# Tuning a helical minibinder against a nucleotidyltransferase

The target, a nucleotidyltransferase or possibly one domain of it: MERLKLRYNDCRNAIKTLKIILDEKYSIIVRDATIQRFEYTFEAFWKFVKEFLREREGIVCNSPKKCFRELFSIGEVIGEKEATKLLEMVDDRNMTSHTYKEEVAQILFNWINGYYKLMEKTISKLDILMTI

The starting design, a 73-residue minibinder: MSPRERRRSRRERLLKLIDRYIELRDIQYDWLENGGASEGDLRAIAAKIADVRAKMKAVLDEAEAFEAEEAAQ

The predicted pose of the binder on its target:
């Protein structure tokens, strides 16, 4: 329980920092900071999902895709549309670890607001389930 | 088939597609990171991924149509 609460707090803090930069006036510096905060938020988010699944469901998952697959499989948190979008988010994040160019940075930036909303909605639903 | 059975069947089909999607993406990223694939191999796996994504989209469209029908009842 204490480890799950720590993961939750880390994820909430990361989401907050991402929201702040998403509200800033566009510049290349803001875009690059947004991508960096998205990467940290993504890590905090999937590790929170991992800990939730382990603690509350007894499910072990060792990658973001597997954890999101299992989150869908339990049937209480996300539906088909959310599951598909979470898997796409993993692949879009992984773009930064292969061949990274200016046009790829701009494409990823254009998706981040949608992914922020997806993560925020998902953590809010999990928070409700944690209090039950 | 009852509404509950249709939802269960759809979820099972999507889970199988998700598992195939994860498998294909893992292969693709291993090739991109570690090499060992030709341009032809990369194009072929991208096509397989696109096919799975199309099938997943069809399941999403089915889900939306079904829930719209249920809401109209």
């Amino acid at each position: 329980m204490e480890r799950l609460k720590l993961r939750y707090n880390d994820c909430r803090n990361a989401i907050k920092t991402l929201k702040i930069i998403l509200d800033e006036k566009y510049s290349i510096i803001v875009r690059d900071a947004t991508i960096q905060r998205f990467e940290y938020t993504f890590e905090a988010f999937w590790k929170f999902v991992k800990e939730f699944l382990r603690e509350r469901e007894g499910i072990v998952c060792n990658s973001p895709k597997k954890c999101f697959r299992e989150l869908f499989s339990i049937g209480e948190v996300i539906g088909e549309k959310e599951a598909t979008k979470l898997l796409e988010m993993v692949d879009d994040r992984n773009m930064t670890s292969h061949t990274y160019k200016e046009e790829v940075a701009q494409i990823l930036f254009n998706w981040i607001n949608g992914y922020y909303k997806l993560m925020e909605k998902t953590i809010s639903k999990l928070d409700i389930l944690m209090t039950i | 088939m009852s509404p509950r059975e249709r939802r269960r069947s759809r979820r099972e089909r999507l889970l199988k597609l998700i598992d195939r999607y994860i498998e294909l993406r893992d292969i693709q990223y291993d090739w991109l990171e570690n090499g060992g694939a030709s341009e032809g191999d990369l194009r072929a796996i991208a096509a397989k991924i696109a096919d799975v994504r199309a099938k997943m989209k069809a399941v999403l469209d089915e889900a939306e149509a079904f829930e719209a029908e249920e809401a109209a009842q």

The site was a largely helical face of the target, with Phe72 and Leu87 set among basic residues (Lys65, Arg69, Lys81) and acidic ones (Glu80, Glu88, Asp91). The binder's first helix laid Leu14, Leu15 and Ile18 against Phe72, and its second reached Glu80, Thr84 and Glu88. Throughout, residues numbered 65 and above are the target's, and lower numbers are the binder's.

Every structure and outcome here came from computational prediction, and none from an experiment. Each variant was built on the best design so far, called the reference, and compared with it.

## R11Q and I22L

This pair was predicted to diminish binding sharply. Binder Arg11 had rested on target Phe72 and hydrogen-bonded to its backbone, while Ile22 lay against Lys65 and Arg69. Glutamine removed a positive charge and leucine changed a hydrophobic shape, but the variant could not be placed reliably enough to tell which mattered.

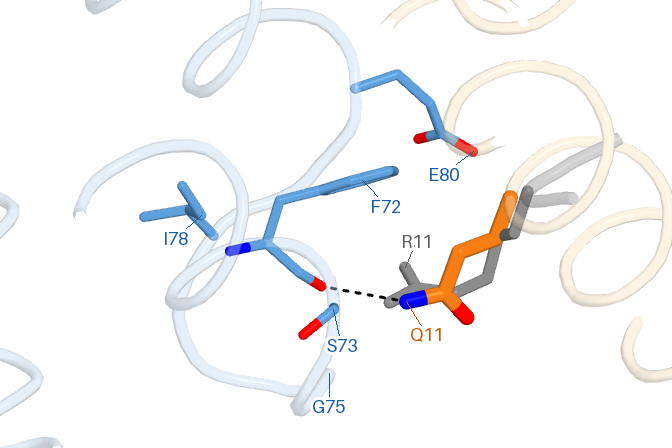
R11Q near Phe72, Ser73 and Glu80, with the old side chain in gray, the new one in orange and target residues in blue. Throughout, dashed lines are the polar contacts of just the one model drawn; a bond that most other predictions lack is treated as absent in the text.

## R25I and M56R

Predicted binding fell steeply with R25I and M56R. Isoleucine could not keep Arg25's salt bridge to target Asp91, and arginine put a charge where Met56 had grazed Thr84 and Leu87. No trustworthy pose emerged, so either explanation remained a guess.

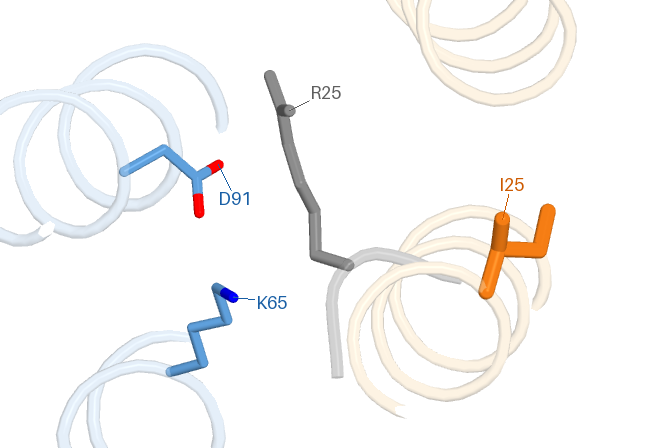
R25I by target Lys65 and Asp91, overlaid on the earlier design's pose.

## R11E and L15E

The two glutamates were predicted to diminish binding greatly, and left the docking uncertain. One reversed the charge at position 11, in the neighborhood of target Glu80. The other replaced a leucine that had covered Arg69, Phe72 and Ser73, and burying a carboxylate against an aromatic ring is usually costly.

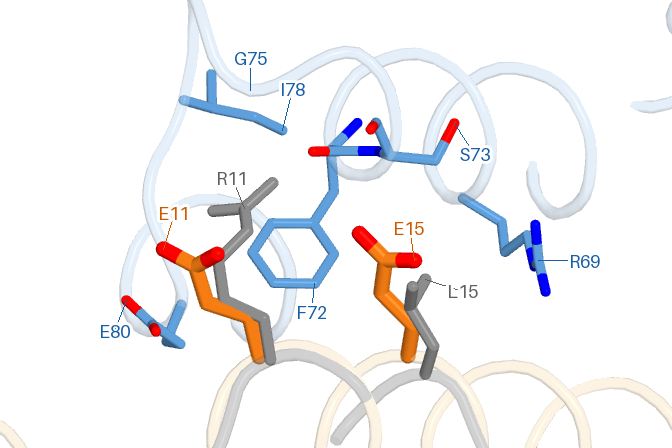
R11E and L15E near target Arg69, Phe72 and Glu80, superimposed on the earlier pose.

## D19S and Y21V

A large drop in predicted binding followed D19S and Y21V. Asp19 had formed a salt bridge with target Arg69, and Tyr21 had touched Leu87 and hydrogen-bonded to Asp91. Both replacements were probably too short for those jobs, though the model gave no dependable pose to check.

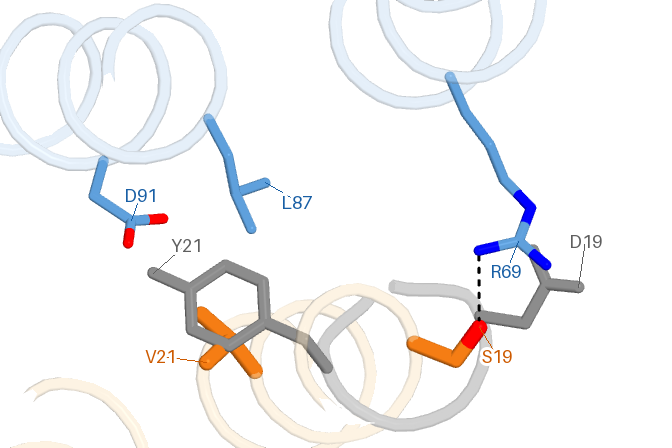
Y21V and D19S with target Arg69, Leu87 and Asp91.

## I18Q and Y29F

These substitutions were also predicted to diminish binding severely, with no settled placement. Ile18 had sat among target Arg69, Phe72 and Leu87, a largely nonpolar setting likely to suit glutamine poorly. Phenylalanine kept Tyr29's ring, which had lain on Asn94 and His98, but lacked the hydroxyl for hydrogen bonding to Asp91.

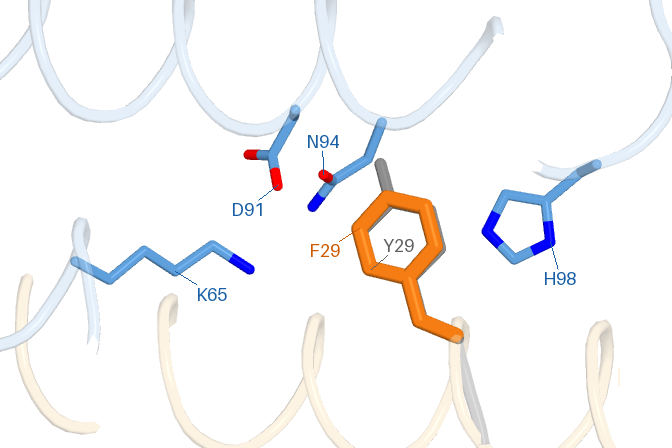
Y29F beside target Asp91, Asn94 and His98, shown on the earlier pose.

## Y21K and L32M

With Y21K and L32M, modelled binding was much weaker and the pose unresolved. Lysine could in principle pair with target Asp91, but offered no flat ring to lay on Leu87. Leu32 had only brushed His98, making position 21 the likelier cause.

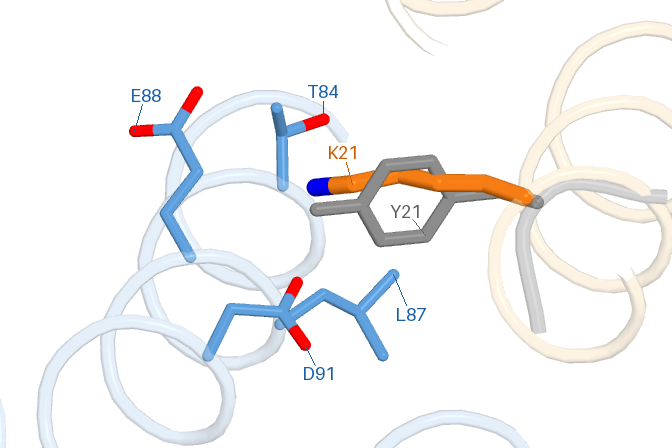
Y21K near target Leu87, Glu88 and Asp91, mapped onto the earlier pose.

## Y21I and M56F

This combination was predicted to diminish binding heavily, again without a credible complex. Isoleucine preserved hydrophobicity at position 21 but could not hydrogen-bond to target Asp91. Phenylalanine at 56 may also have been too rigid for the space by Thr84 and Leu87.

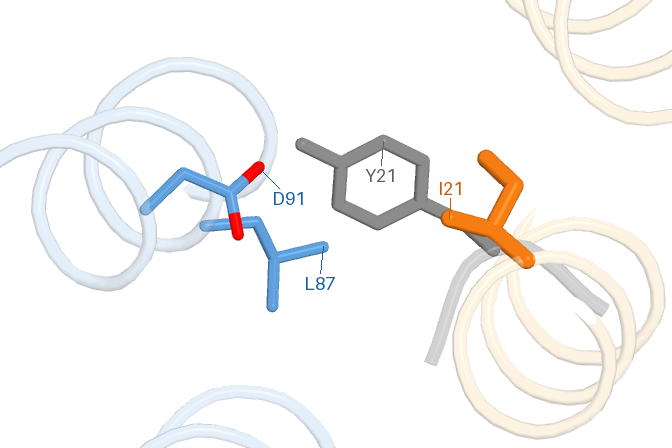
Y21I opposite target Leu87 and Asp91.

## L15V and Y21H

Expected binding dropped far below the reference with L15V and Y21H. Valine shortened the side chain covering target Phe72, and histidine offered a smaller ring with less reach toward Asp91. The pose was unreliable, but every Tyr21 replacement had now fared badly, albeit always with a second substitution.

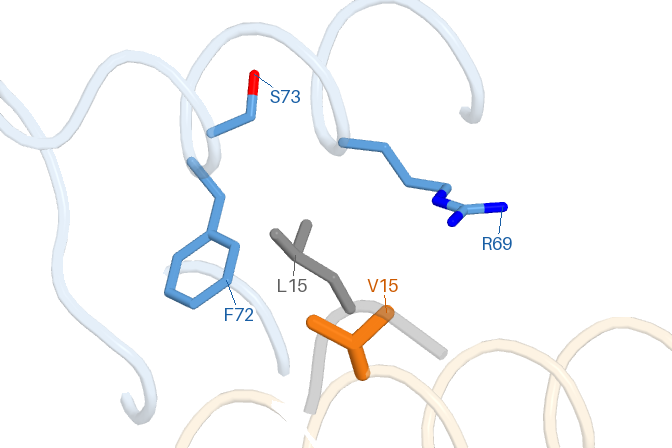
L15V facing target Arg69, Phe72 and Ser73.

## I22V and L32F

I22V with L32F was predicted to diminish binding substantially. Valine took just one carbon from the residue lying on target Lys65 and Arg69, and phenylalanine enlarged a marginal contact with His98. With no convincing pose, the contacts did not explain so large an effect.

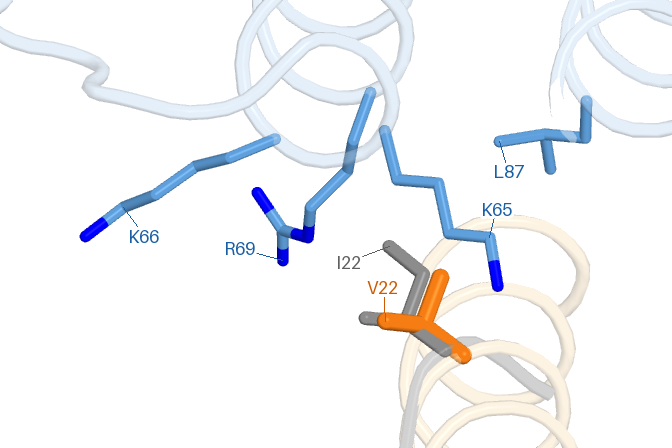
I22V alongside target Lys65, Lys66 and Arg69.

## D19K and L60Y

The model predicted a major loss of binding for this pair and could not dock it with confidence. Lysine at 19 would have turned an attraction to target Arg69 into repulsion. Tyrosine may have crowded the spot where Leu60 met Glu80 and Thr84. The starting design remained the reference.

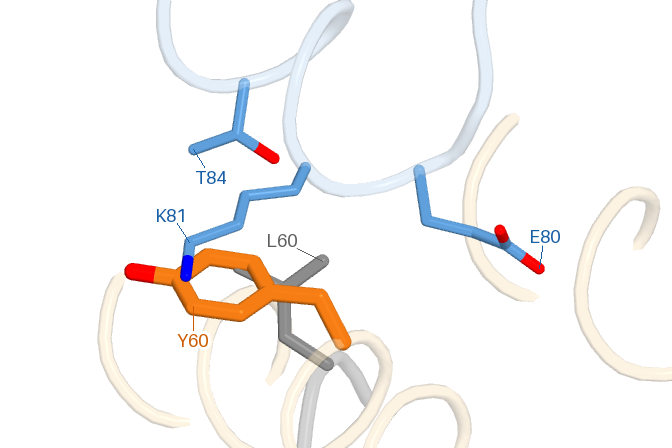
L60Y next to target Glu80, Lys81 and Thr84.

## R11K and I27R

R11K and I27R were predicted to boost binding, and both were carried forward. Where Arg11 had hydrogen-bonded to the backbone of target Phe72, Lys11 bonded to that of Ser73 and lay against both residues. Position 27 made no lasting contact before or after, so the lysine's fit was the more plausible source of the gain. Elsewhere, Tyr21, Arg25 and Tyr29 each gave up some packing.

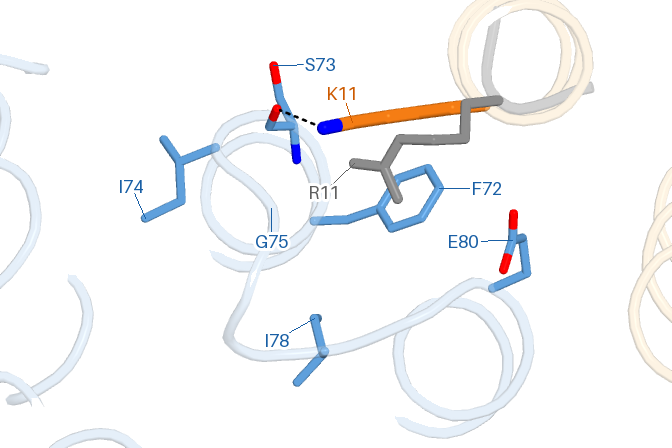
R11K by target Phe72, Ser73 and Gly75.

## Y29N and R53N

The two asparagines left predicted binding about the same and were not kept. Tyr29's hydrogen bond to target Asp91 disappeared, as did Arg53's salt bridge with Glu88, and neither newcomer found a steady partner. These polar links may have been worth little because water competes for them.

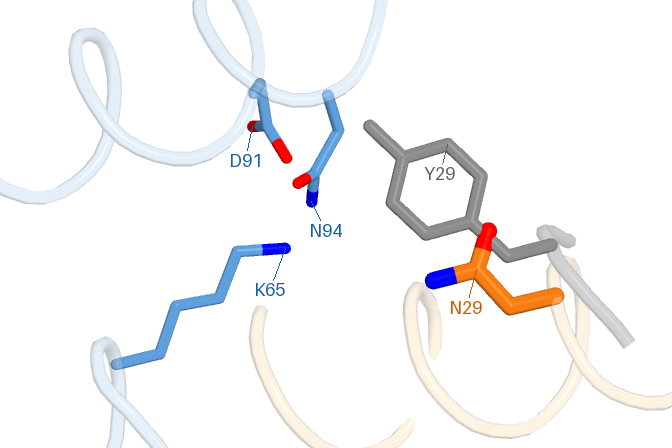
Y29N with target Lys65, Asp91 and Asn94.

## K11R and R25W

Together, K11R and R25W were predicted to diminish binding. Arginine at 11 returned to the target Phe72 backbone and let go of Ser73. Trp25 leaned on Lys65 in place of the salt bridge to Asp91, and Tyr29 lost its hydrogen bond there too. The result was consistent with a preference for Lys11, without isolating it.

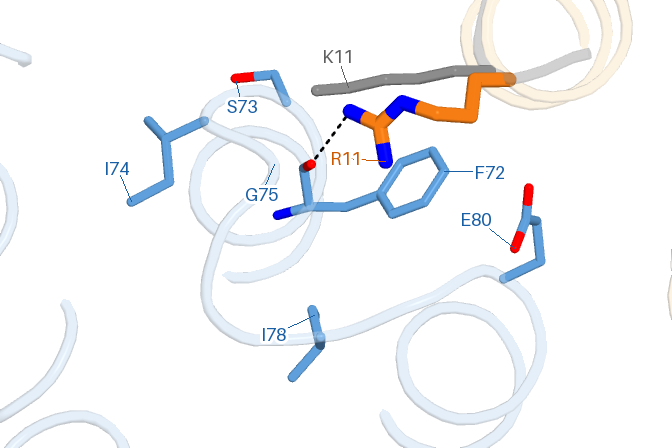
K11R near target Phe72, Ser73 and Glu80.

## L60V and A63V

A boost in binding was predicted for the two valines, which entered the reference. Val60 kept Leu60's contacts with target Glu80 and Lys81 but left Thr84, while Val63 reached Glu80 as alanine had not. Tyr21 gained contact with Lys65 and Ile22 with Lys66, although Arg10 lost its salt bridge to Glu80. Redistributing bulk along the second helix may have seated the binder better.

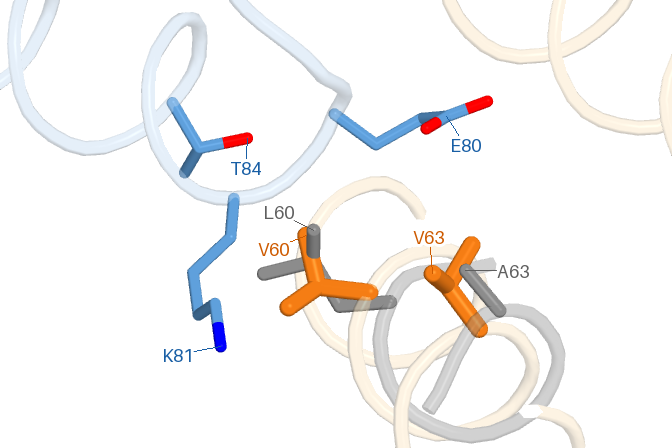
L60V and A63V against target Glu80, Lys81 and Thr84.

## K11D and E64S

These changes were predicted to diminish binding dramatically. Asp11 still touched target Phe72, but lost the Ser73 hydrogen bond and brought a negative charge close to Glu80. Ser64 only skimmed Lys81, with which Glu64 had formed a salt bridge. Both electrostatic changes plausibly contributed.

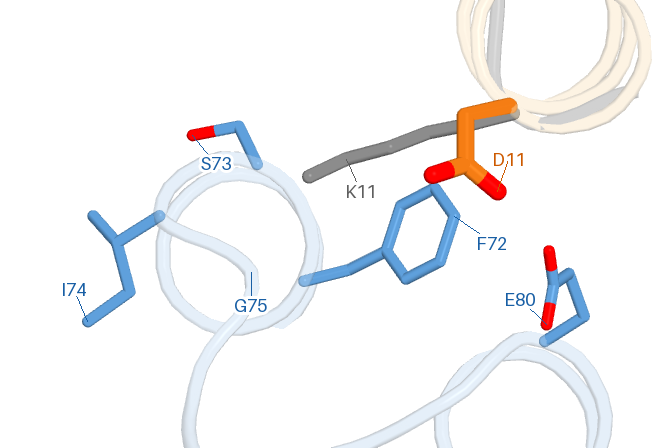
K11D close to target Phe72, Ser73 and Glu80.

## R25N and E33F

Predicted binding hardly moved with R25N and E33F, so the reference stood. Asn25 gave up the salt bridge to target Asp91 but also removed a positive charge from beside Lys65. Arg53 picked up Asp91, perhaps compensating, while Tyr29 released it. Position 33 had no stable contact in either form.

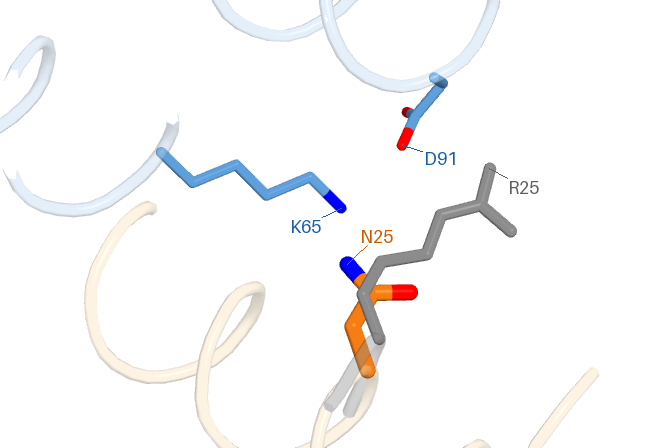
R25N with target Lys65 and Asp91.

## R10N and K57H

This variant was predicted to boost binding and became the reference. His57 hydrogen-bonded to target Glu88, whereas Lys57 had held no steady contact. Nearby, Arg53 packed against Glu88 and Met56 against Thr84. Ile22 left Lys66, and Arg25 no longer crowded the charge of Lys65. Position 10 only grazed Glu80 before and after, so histidine seemed the likelier contributor.

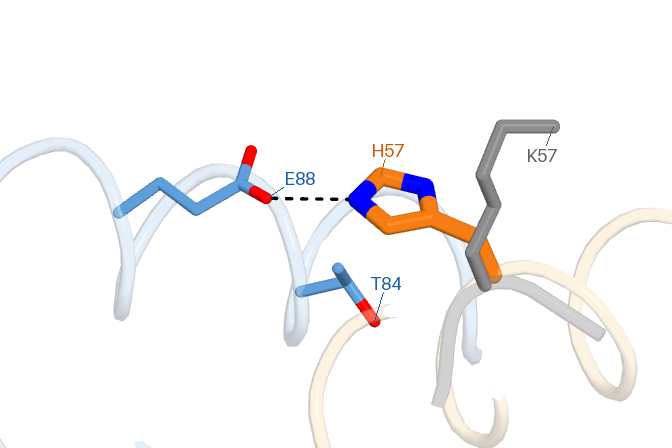
K57H by target Thr84 and Glu88.

## L14W and R25Y

Binding was predicted to diminish steeply with these two aromatics. Trp14 kept Leu14's contacts with target Phe72 and Glu80, spread onto Ala83, Thr84 and Leu87, and hydrogen-bonded to Thr84. Tyr25 traded Asp91 for a hydrogen bond to Asn94. However, Ile18 came off Phe72, Leu15 off Ser73, and Arg53 lost its packing on Glu88, suggesting that the bulky indole displaced its neighbors.

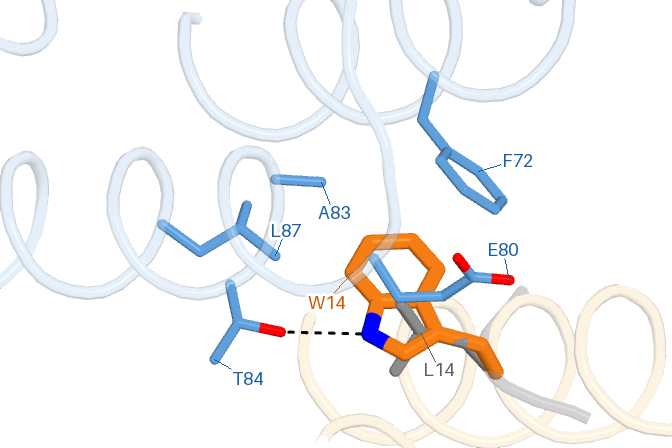
L14W among target Phe72, Glu80, Ala83, Thr84 and Leu87.

## L14Q and R25W

L14Q and R25W made no appreciable difference to predicted binding and were not retained. Gln14 preserved leucine's contacts with target Phe72 and Glu80 and added a hydrogen bond to Thr84. Trp25 lay on Lys65 and Asp91 without a salt bridge. Its tolerance here hinted that K11R lay behind the earlier loss, and that size mattered more than polarity at position 14.

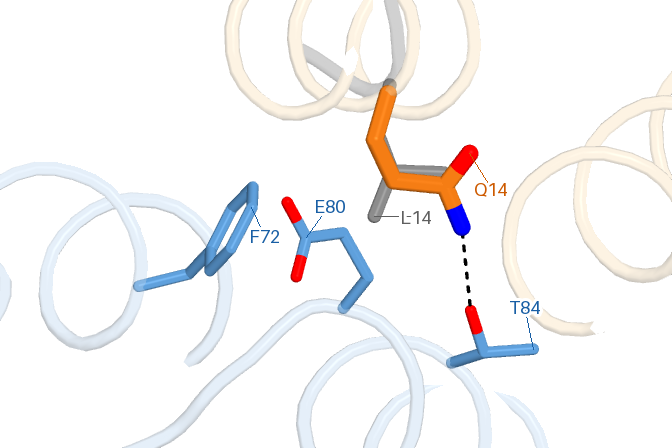
L14Q with target Phe72, Glu80 and Thr84.

## The resulting design

The best design carried R10N, R11K, I27R, K57H, L60V and A63V. It had a confidently modelled interface and was predicted to bind far better than the start.

Its sequence: MSPRERRRSNKERLLKLIDRYIELRDRQYDWLENGGASEGDLRAIAAKIADVRAKMHAVVDEVEAFEAEEAAQ

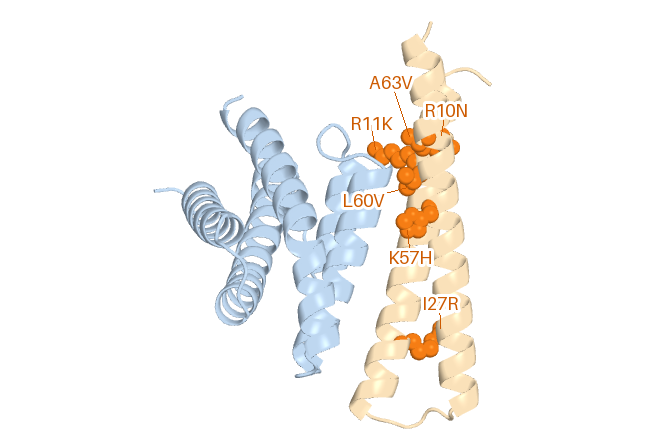
The whole final complex, with the target in pale blue, the binder in pale orange and side chains that differ from the start as orange spheres.

## What this target wants from a binder

Because substitutions came in pairs, preferences at single positions are inferences. The predictions favored a hydrophobic stripe of Leu14, Leu15, Ile18 and Ile22 across target Phe72, Leu87 and the stems of Arg69 and Lys65. Around it, they favored lysine at 11 for the Ser73 backbone, aspartate at 19 for Arg69, and tyrosine at 21 for Asp91.

On the second helix, they favored histidine at 57 for target Glu88, compact valines at 60 and 63 against Glu80, and glutamate at 64 for Lys81. Positions 25, 29 and 53 appeared more forgiving, since each could lose its polar contact in a variant with little predicted change, and position 14 accepted glutamine.

The predictions argued against acidic residues at 11 or 15, a positive charge at 19, large aromatics at 14 or 60, and replacing Tyr21. Extra contacts from one large side chain did not pay when its neighbors lost theirs.